Substitutions in an antibody Fv designed against Clostridium antitoxin HipB

Target, antitoxin HipB: MLALKIARVKKELTQEGLSKISGVNRVTISNIERGKQSILDTPAGTLLKIAKALDTDITTLFFSEE

Starting Fv: VH: QVQLQESGPGLVKPSETLSLTCTVSGGSISSNDFLWGWIRQPPGKGLEWIGSILYNGNTYYNPSLKSRVTISVDTSKNQFSLKMNSMTAADTAVYYCARVTLLVEESSDVGLSLYLDYWGQGTLVTVSS VL: QSALTQPPSVSGAPGQRVAISCTGSSAKIGARRAVHWYQQLPRTAPKLLIYGNSNRPSGVPDRFSGSQSGTSASLVITGLQPEDEADYFCQSLDSKDVILVFGTGTKVTVL

In silico complex, binder last:
Amino acid sequence: MLALKIARVKKELTQEGLSKISGVNRVTISNIERGKQSILDTPAGTLLKIAKALDTDITTLFFSEE
Amino acid sequence: QVQLQESGPGLVKPSETLSLTCTVSGGSISSNDFLWGWIRQPPGKGLEWIGSILYNGNTYYNPSLKSRVTISVDTSKNQFSLKMNSMTAADTAVYYCARVTLLVEESSDVGLSLYLDYWGQGTLVTVSS
Amino acid sequence: QSALTQPPSVSGAPGQRVAISCTGSSAKIGARRAVHWYQQLPRTAPKLLIYGNSNRPSGVPDRFSGSQSGTSASLVITGLQPEDEADYFCQSLDSKDVILVFGTGTKVTVL
Repeated sequence: MLALKIARVKKELTQEGLSKISGVNRVTISNIERGKQSILDTPAGTLLKIAKALDTDITTLFFSEE
Repeated sequence: QVQLQESGPGLVKPSETLSLTCTVSGGSISSNDFLWGWIRQPPGKGLEWIGSILYNGNTYYNPSLKSRVTISVDTSKNQFSLKMNSMTAADTAVYYCARVTLLVEESSDVGLSLYLDYWGQGTLVTVSS
Repeated sequence: QSALTQPPSVSGAPGQRVAISCTGSSAKIGARRAVHWYQQLPRTAPKLLIYGNSNRPSGVPDRFSGSQSGTSASLVITGLQPEDEADYFCQSLDSKDVILVFGTGTKVTVL
């Protein structure tokens, strides 16, 4: 998912850095960014943790390009 | 079956702090599938969302109330709590706790849903001298 | 805070059909912004009635139905019963900061 990678890089965070701030496993972040894990198969709380850590809303980050 | 029960004082003096606790039974508060929310309803009026919390401590607040609201969670007790500072007569209301479900679907009818599927019975809080 | 707009009241005789509108901006109602409905019987807590525009939880009679079109959503009650006399609230998500927004509420009166 390119939108997640762009938002992370704009905050000057590595995947590990985002993992530490959000409490989401780095492998999960990597799999979502690469499209190996669908947001439809991801628990809502995991998506909320990522959006909170990036200081953006969940809809803009994950659902803006349907 | 998940059940939620509010507890706390029913009377608060003006300018003081409201403190309420919601006890969750029949399910764990420690879940990535739910938020835990507080809603209020002044007598004879509509519903106002106050805020919600994820079990890890992340909070989401109504912008109009954010400056005086703190929501917290105690996973060891399966509870979450509301503190609201600087209470006035306008804050007299029934206060509800509720479970908030996030649902993500591909359907054209539903993309993103946040809704309250279990509610506590509510507790009346009166602000009076 | 912005609320979704509902009529203050609607009424019908037993057996009739009533409809309740819920209107908001495209940021609150529309594609990817589902509307949910709650029934609040007198002196009770609200109860989830419809979620995701049109889905009924277990135990909700099929005479309750919901729909969404454009920036408006609708709750329809067919075969109106005396026990349907209650307040009805719509609710959606405001996309910024995970903000839950309720409608202004509609009192249904059974004549």

The site comprises helical residues S22, I39, L40, A44 to K49, K52, I58 and T59, with loop residues P43, D57 and F63. Binder residues are marked HC (heavy chain) or LC (light chain), unmarked residues are the target's, and numbering is sequential along each chain. All structures and outcomes are computed, not measured, and real binding may differ. Each step modifies the running best, initially the starting Fv, which has no reliable placement on the target.

Step 1. The substitution is N to S at HC position 32, in CDR-H1, where no contacts can be assigned. Taken alone, the variant may well bind as tightly as the running best, by prediction. Shortening this polar side chain leaves the placement uncertain, and the substitution is dropped.

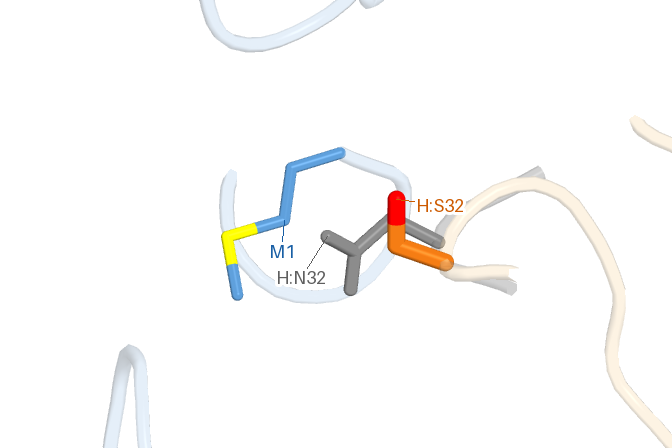
HC N32S near M1, with the old binder superposed on the new pose (old side chain gray, new orange, target blue). In every panel, a dashed line is a polar contact in that particular model; the text goes by what most predictions agree on, which may be fewer bonds.

Step 2. The HC takes N to E at position 32, L to Y at 35, Y to D at 55 and L to F at 102, all without known partners. The variant will presumably show weaker predicted binding than the running best. Two acids and two aromatic rings arrive together, and no dependable pose separates their effects.

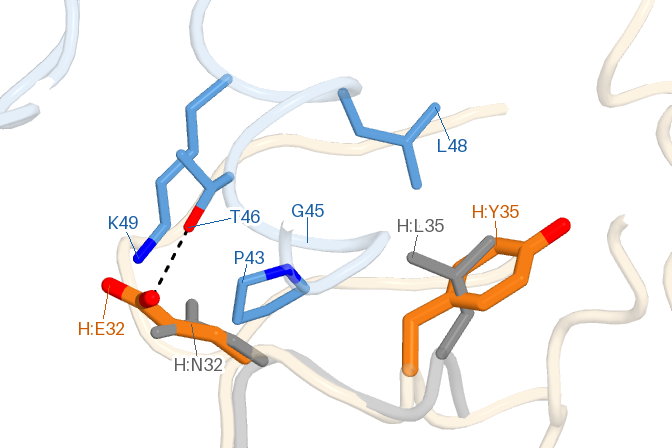
HC N32E and L35Y with P43, G45, T46, L48 and K49.

Step 3. N to D at HC position 58 accompanies R to N at LC position 33, neither with established contacts. Against the target, the pair is predicted to make a worse binder. Both shift the charge toward negative, but the uncertain pose cannot show whether that matters.

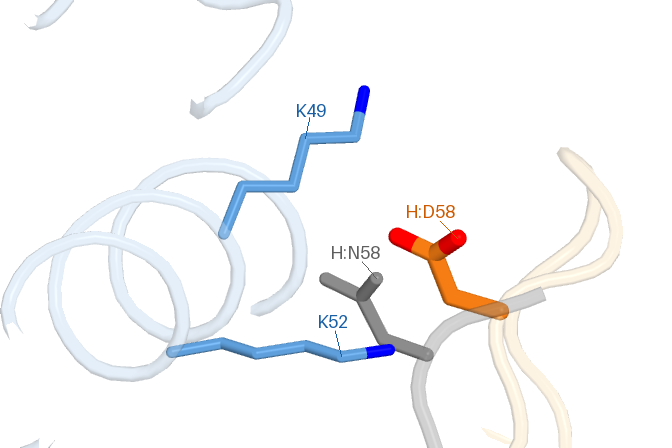
HC N58D with K49 and K52.

Step 4. The HC takes D to N at position 33 and Y to F at 60, and the LC takes R to G at 32 and R to Y at 33. Their original contacts are unknown. This set is expected to weaken the interaction. CDR-L1 loses two positive charges, though no trustworthy interface links them to the result.

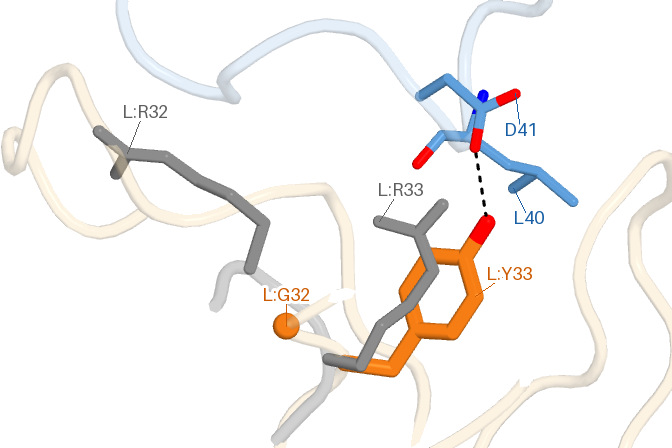
LC R33Y and R32G near L40 and D41, with the old binder superposed on the new pose.

Step 5. L to I at HC position 35 joins S to R at LC position 95, again without assignable partners. Computationally, the variant binds less favorably than the running best. Its placement remains unresolved, so neither the altered branching nor the added charge can be blamed.

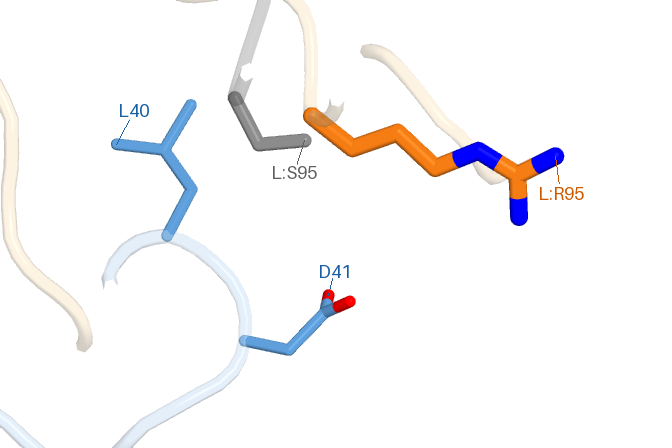
LC S95R near L40 and D41, with the old binder superposed on the new pose.

Step 6. The substitution is L to G at HC position 112, a CDR-H3 residue with undetermined contacts. Taken alone, it is predicted to bind less tightly than the running best. No credible pose emerges, but glycine removes hydrophobic surface and may loosen the loop.

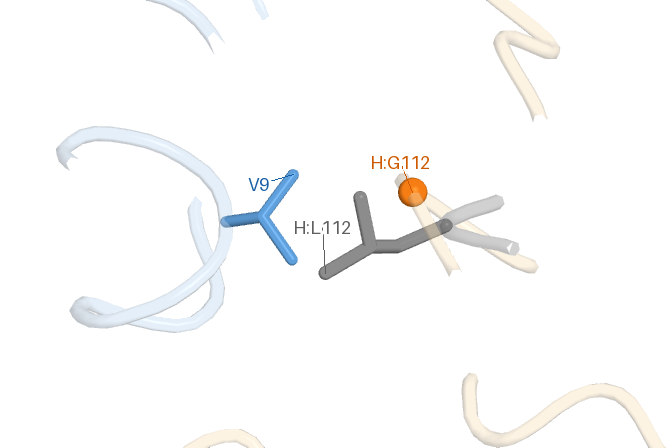
HC L112G near V9, with the old binder superposed on the new pose.

Step 7. The HC takes D to W at position 33, E to S at 105 and V to F at 110, and the LC takes S to A at 95. None has known partners. The variant is expected to show stronger binding and becomes the running best. A defined pose appears: HC W33 rests on T42 and P43, HC S105 grazes F63, LC A95 grazes D57, and HC F110 makes no consistent contact. An aromatic ring against proline is a plausible anchor, although no substitution is isolated.

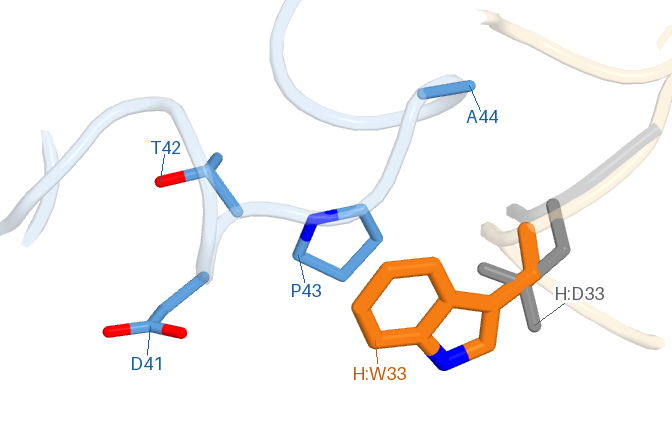
HC D33W with D41, T42, P43 and A44.

Step 8. The HC takes N to R at position 32, V to I at 104, G to S at 111 and L to G at 112. HC N32 lies against P43 and G45, hydrogen-bonds to K49, and forms backbone hydrogen bonds with A44 and G45. HC V104 contacts L40 and F63, HC G111 brushes F63, and HC L112 contacts I58 and F63. The set makes for a far worse predicted binder, and the defined pose is lost. Arginine may repel K49 and glycine gives up hydrophobic packing, but their shares are unknown.

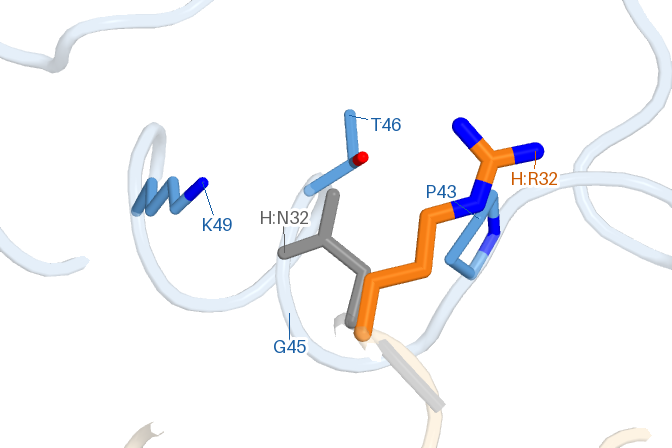
HC N32R with P43, G45, T46 and K49, the variant superposed on the earlier pose.

Step 9. The substitution is L to K at HC position 54, where leucine lies against G45 and K49. In the model it weakens the interaction, and the placement becomes unreliable. The likely reason is that a positive charge replaces a nonpolar contact beside the target's own lysine.

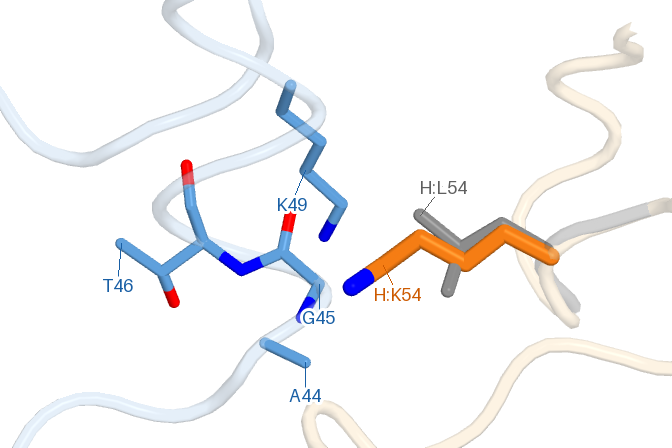
HC L54K with A44, G45, T46 and K49, the variant superposed on the earlier pose.

Step 10. The substitution is N to D at HC position 32, whose amide hydrogen-bonds to K49. Computationally, the variant binds more favorably and becomes the running best. HC D32 forms a salt bridge with K49, keeping the P43 contact and the backbone bonds. Charge pairing at nearly unchanged size probably outweighs the lost G45 packing and a lost hydrogen bond from LC R33 to T59. The glutamate of step 2 is no fair comparison, having come with other substitutions in an unplaced binder.

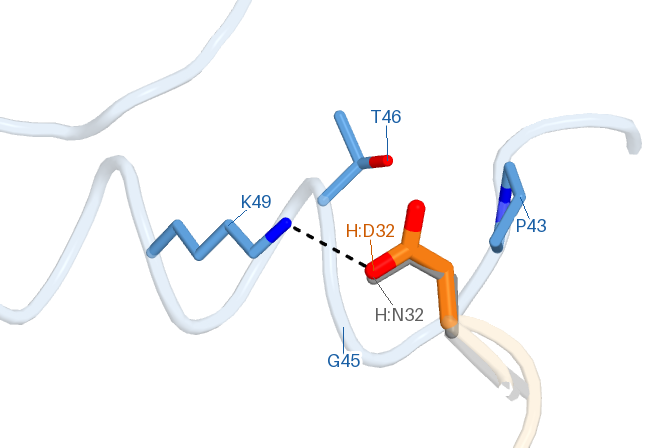
HC N32D with P43, G45, T46 and K49.

Step 11. The HC takes W to Y at position 33, which rests on T42 and P43, and D to H at 109, which has no stable target partner. The variant may well bind more tightly, as modelled, and becomes the running best. HC Y33 keeps only P43, and HC H109 stays uninvolved. HC L102 gains L48, while the HC D32 backbone bond to A44 and the HC L54 contact with G45 disappear. The smaller ring may let the binder settle differently.

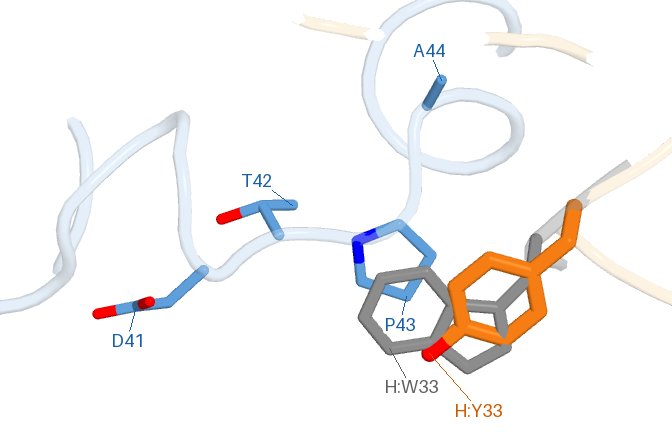
HC W33Y with D41, T42, P43 and A44.

Step 12. Y to W at HC position 33, which contacts P43, accompanies K to Q at LC position 96, which has no lasting contact. Predicted binding is weaker than for the running best. HC W33 adds T42, LC Q96 grazes D57, and the A44 and G45 contacts return. However, HC L102 leaves L48 and HC Y55 stops packing against K49, which may cost more.

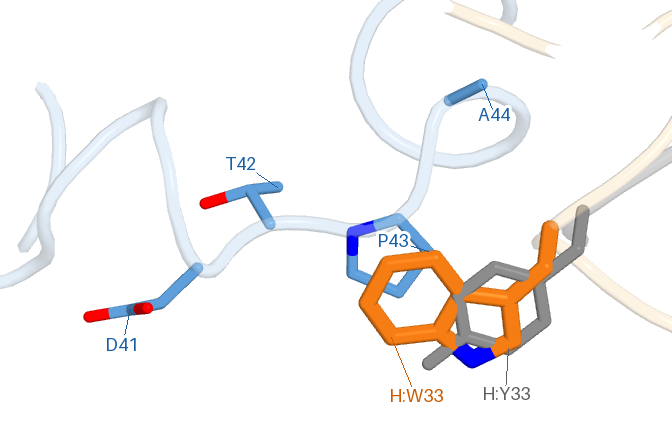
HC Y33W with D41, T42, P43 and A44.

Step 13. The substitution is K to Q at LC position 96, where lysine does not steadily engage the target. It makes for an essentially unchanged binder in the prediction and is not kept. Glutamine is equally uninvolved, so this charge seems dispensable.

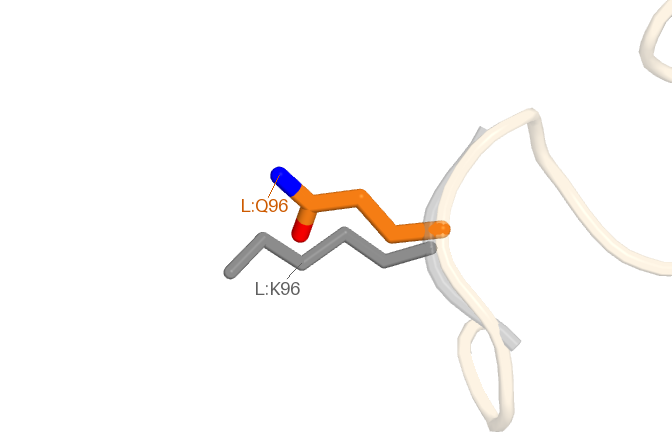
LC K96Q, with no target residue near enough to draw.

Step 14. The substitution is Y to W at HC position 33, whose ring lies on P43. It is computed to weaken the interaction. T42, the A44 backbone bond and the HC L54 contact with G45 are regained, but HC L102 again loses L48. This isolates a preference for tyrosine, perhaps because the bulkier ring shifts CDR-H3 off L48.

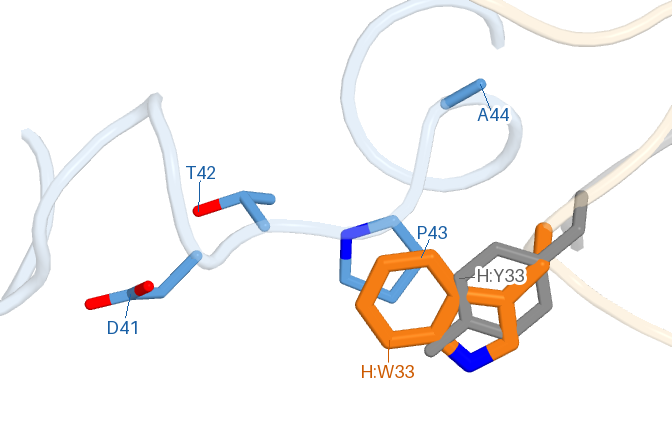
HC Y33W with D41, T42, P43 and A44.

Step 15. The HC takes Y to W at position 33, in contact with P43, and N to I at 58, in contact with K52. Computationally, the variant binds less favorably than the running best. HC W33 adds T42 and HC I58 adds K49, but HC T59 loses its backbone hydrogen bond to K52 and HC L102 loses L48. Tryptophan alone could account for the decline, leaving isoleucine's effect uncertain.

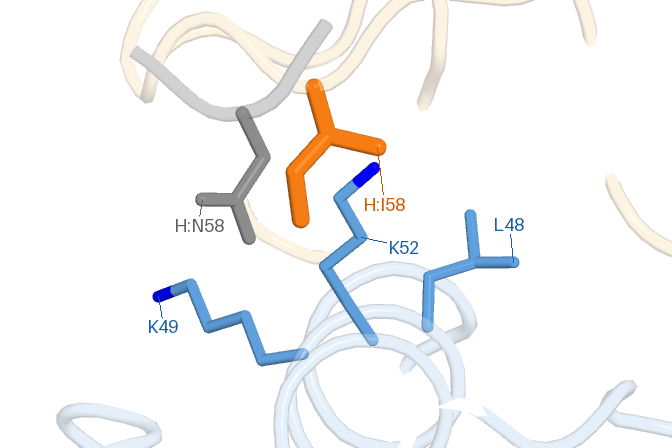
HC N58I with L48, K49 and K52.

Step 16. The HC takes Y to W at position 33, against P43, and G to I at 111, which brushes F63. The variant is modelled as binding less tightly than the running best. HC W33 reaches T42, HC I111 finds no steady partner, and HC L102 loses L48. The added hydrophobic bulk evidently fails to offset tryptophan.

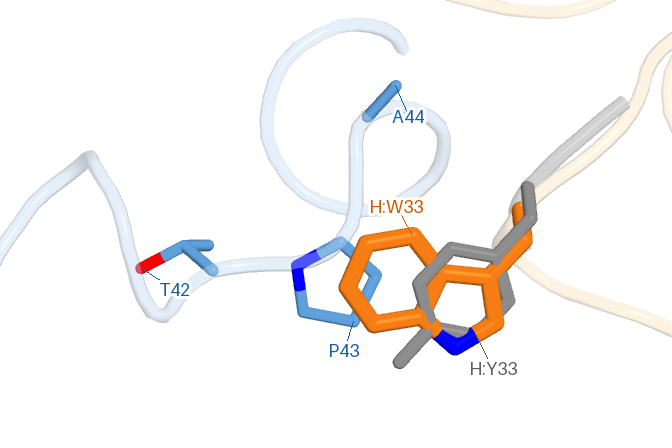
HC Y33W with T42, P43 and A44.

Step 17. G to I at HC position 111, at the edge of F63, joins K to Q at LC position 96, which lacks a regular partner. Weaker binding than the running best is expected. Neither new residue engages the target consistently. HC F110 gains F63 and the A44 and G45 contacts return, but HC L102 loses L48. Since glutamine alone is neutral, isoleucine is the likelier cause, possibly by restricting the loop's backbone.

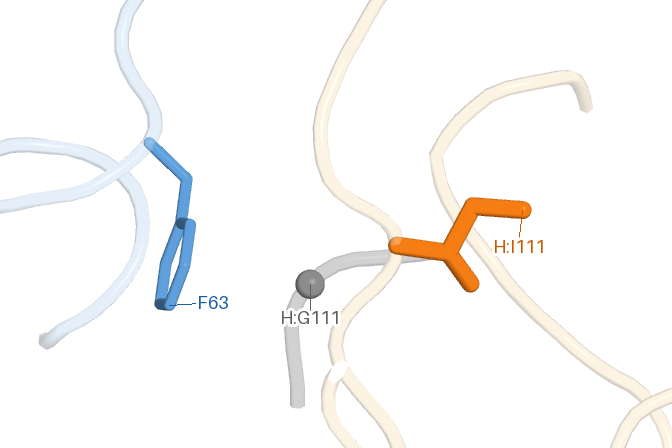
HC G111I with F63.

The overall best is the step 11 design, carrying HC N32D, D33Y, E105S, D109H and V110F with LC S95A. It is predicted to bind far better than the start, with moderate confidence in the interface.

Final Fv: VH: QVQLQESGPGLVKPSETLSLTCTVSGGSISSDYFLWGWIRQPPGKGLEWIGSILYNGNTYYNPSLKSRVTISVDTSKNQFSLKMNSMTAADTAVYYCARVTLLVSESSHFGLSLYLDYWGQGTLVTVSS VL: QSALTQPPSVSGAPGQRVAISCTGSSAKIGARRAVHWYQQLPRTAPKLLIYGNSNRPSGVPDRFSGSQSGTSASLVITGLQPEDEADYFCQSLDAKDVILVFGTGTKVTVL

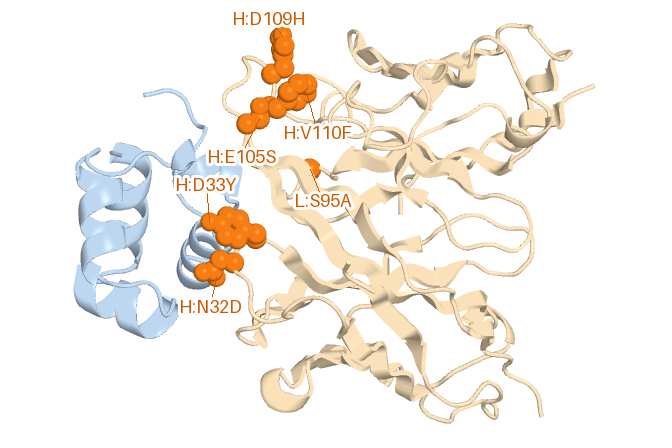
The final complex, target pale blue and binder pale orange, with side chains that differ from the start as orange spheres.

The predictions favor a short acid at HC 32 to pair with K49, and tyrosine over tryptophan at HC 33 against P43. CDR-H2 surrounds the target's lysines: HC L54, Y55 and N56 lie against K49, with HC Y55 also hydrogen-bonding to it, while HC N58 and the HC T59 backbone meet K52. The nonpolar patch takes aliphatic side chains, with HC L35 and L102 on L48, HC V104 on L40, A44 and F63, and HC L112 on I58. LC R32 and D97 add hydrogen bonds to the backbone of F63 and of I58 and T59, respectively, although LC D97 sits near the like-charged D57. The predictions disfavor positive charge near K49, glycine at HC 112, probably bulk at HC 111, and changes that pull HC L102 away from L48.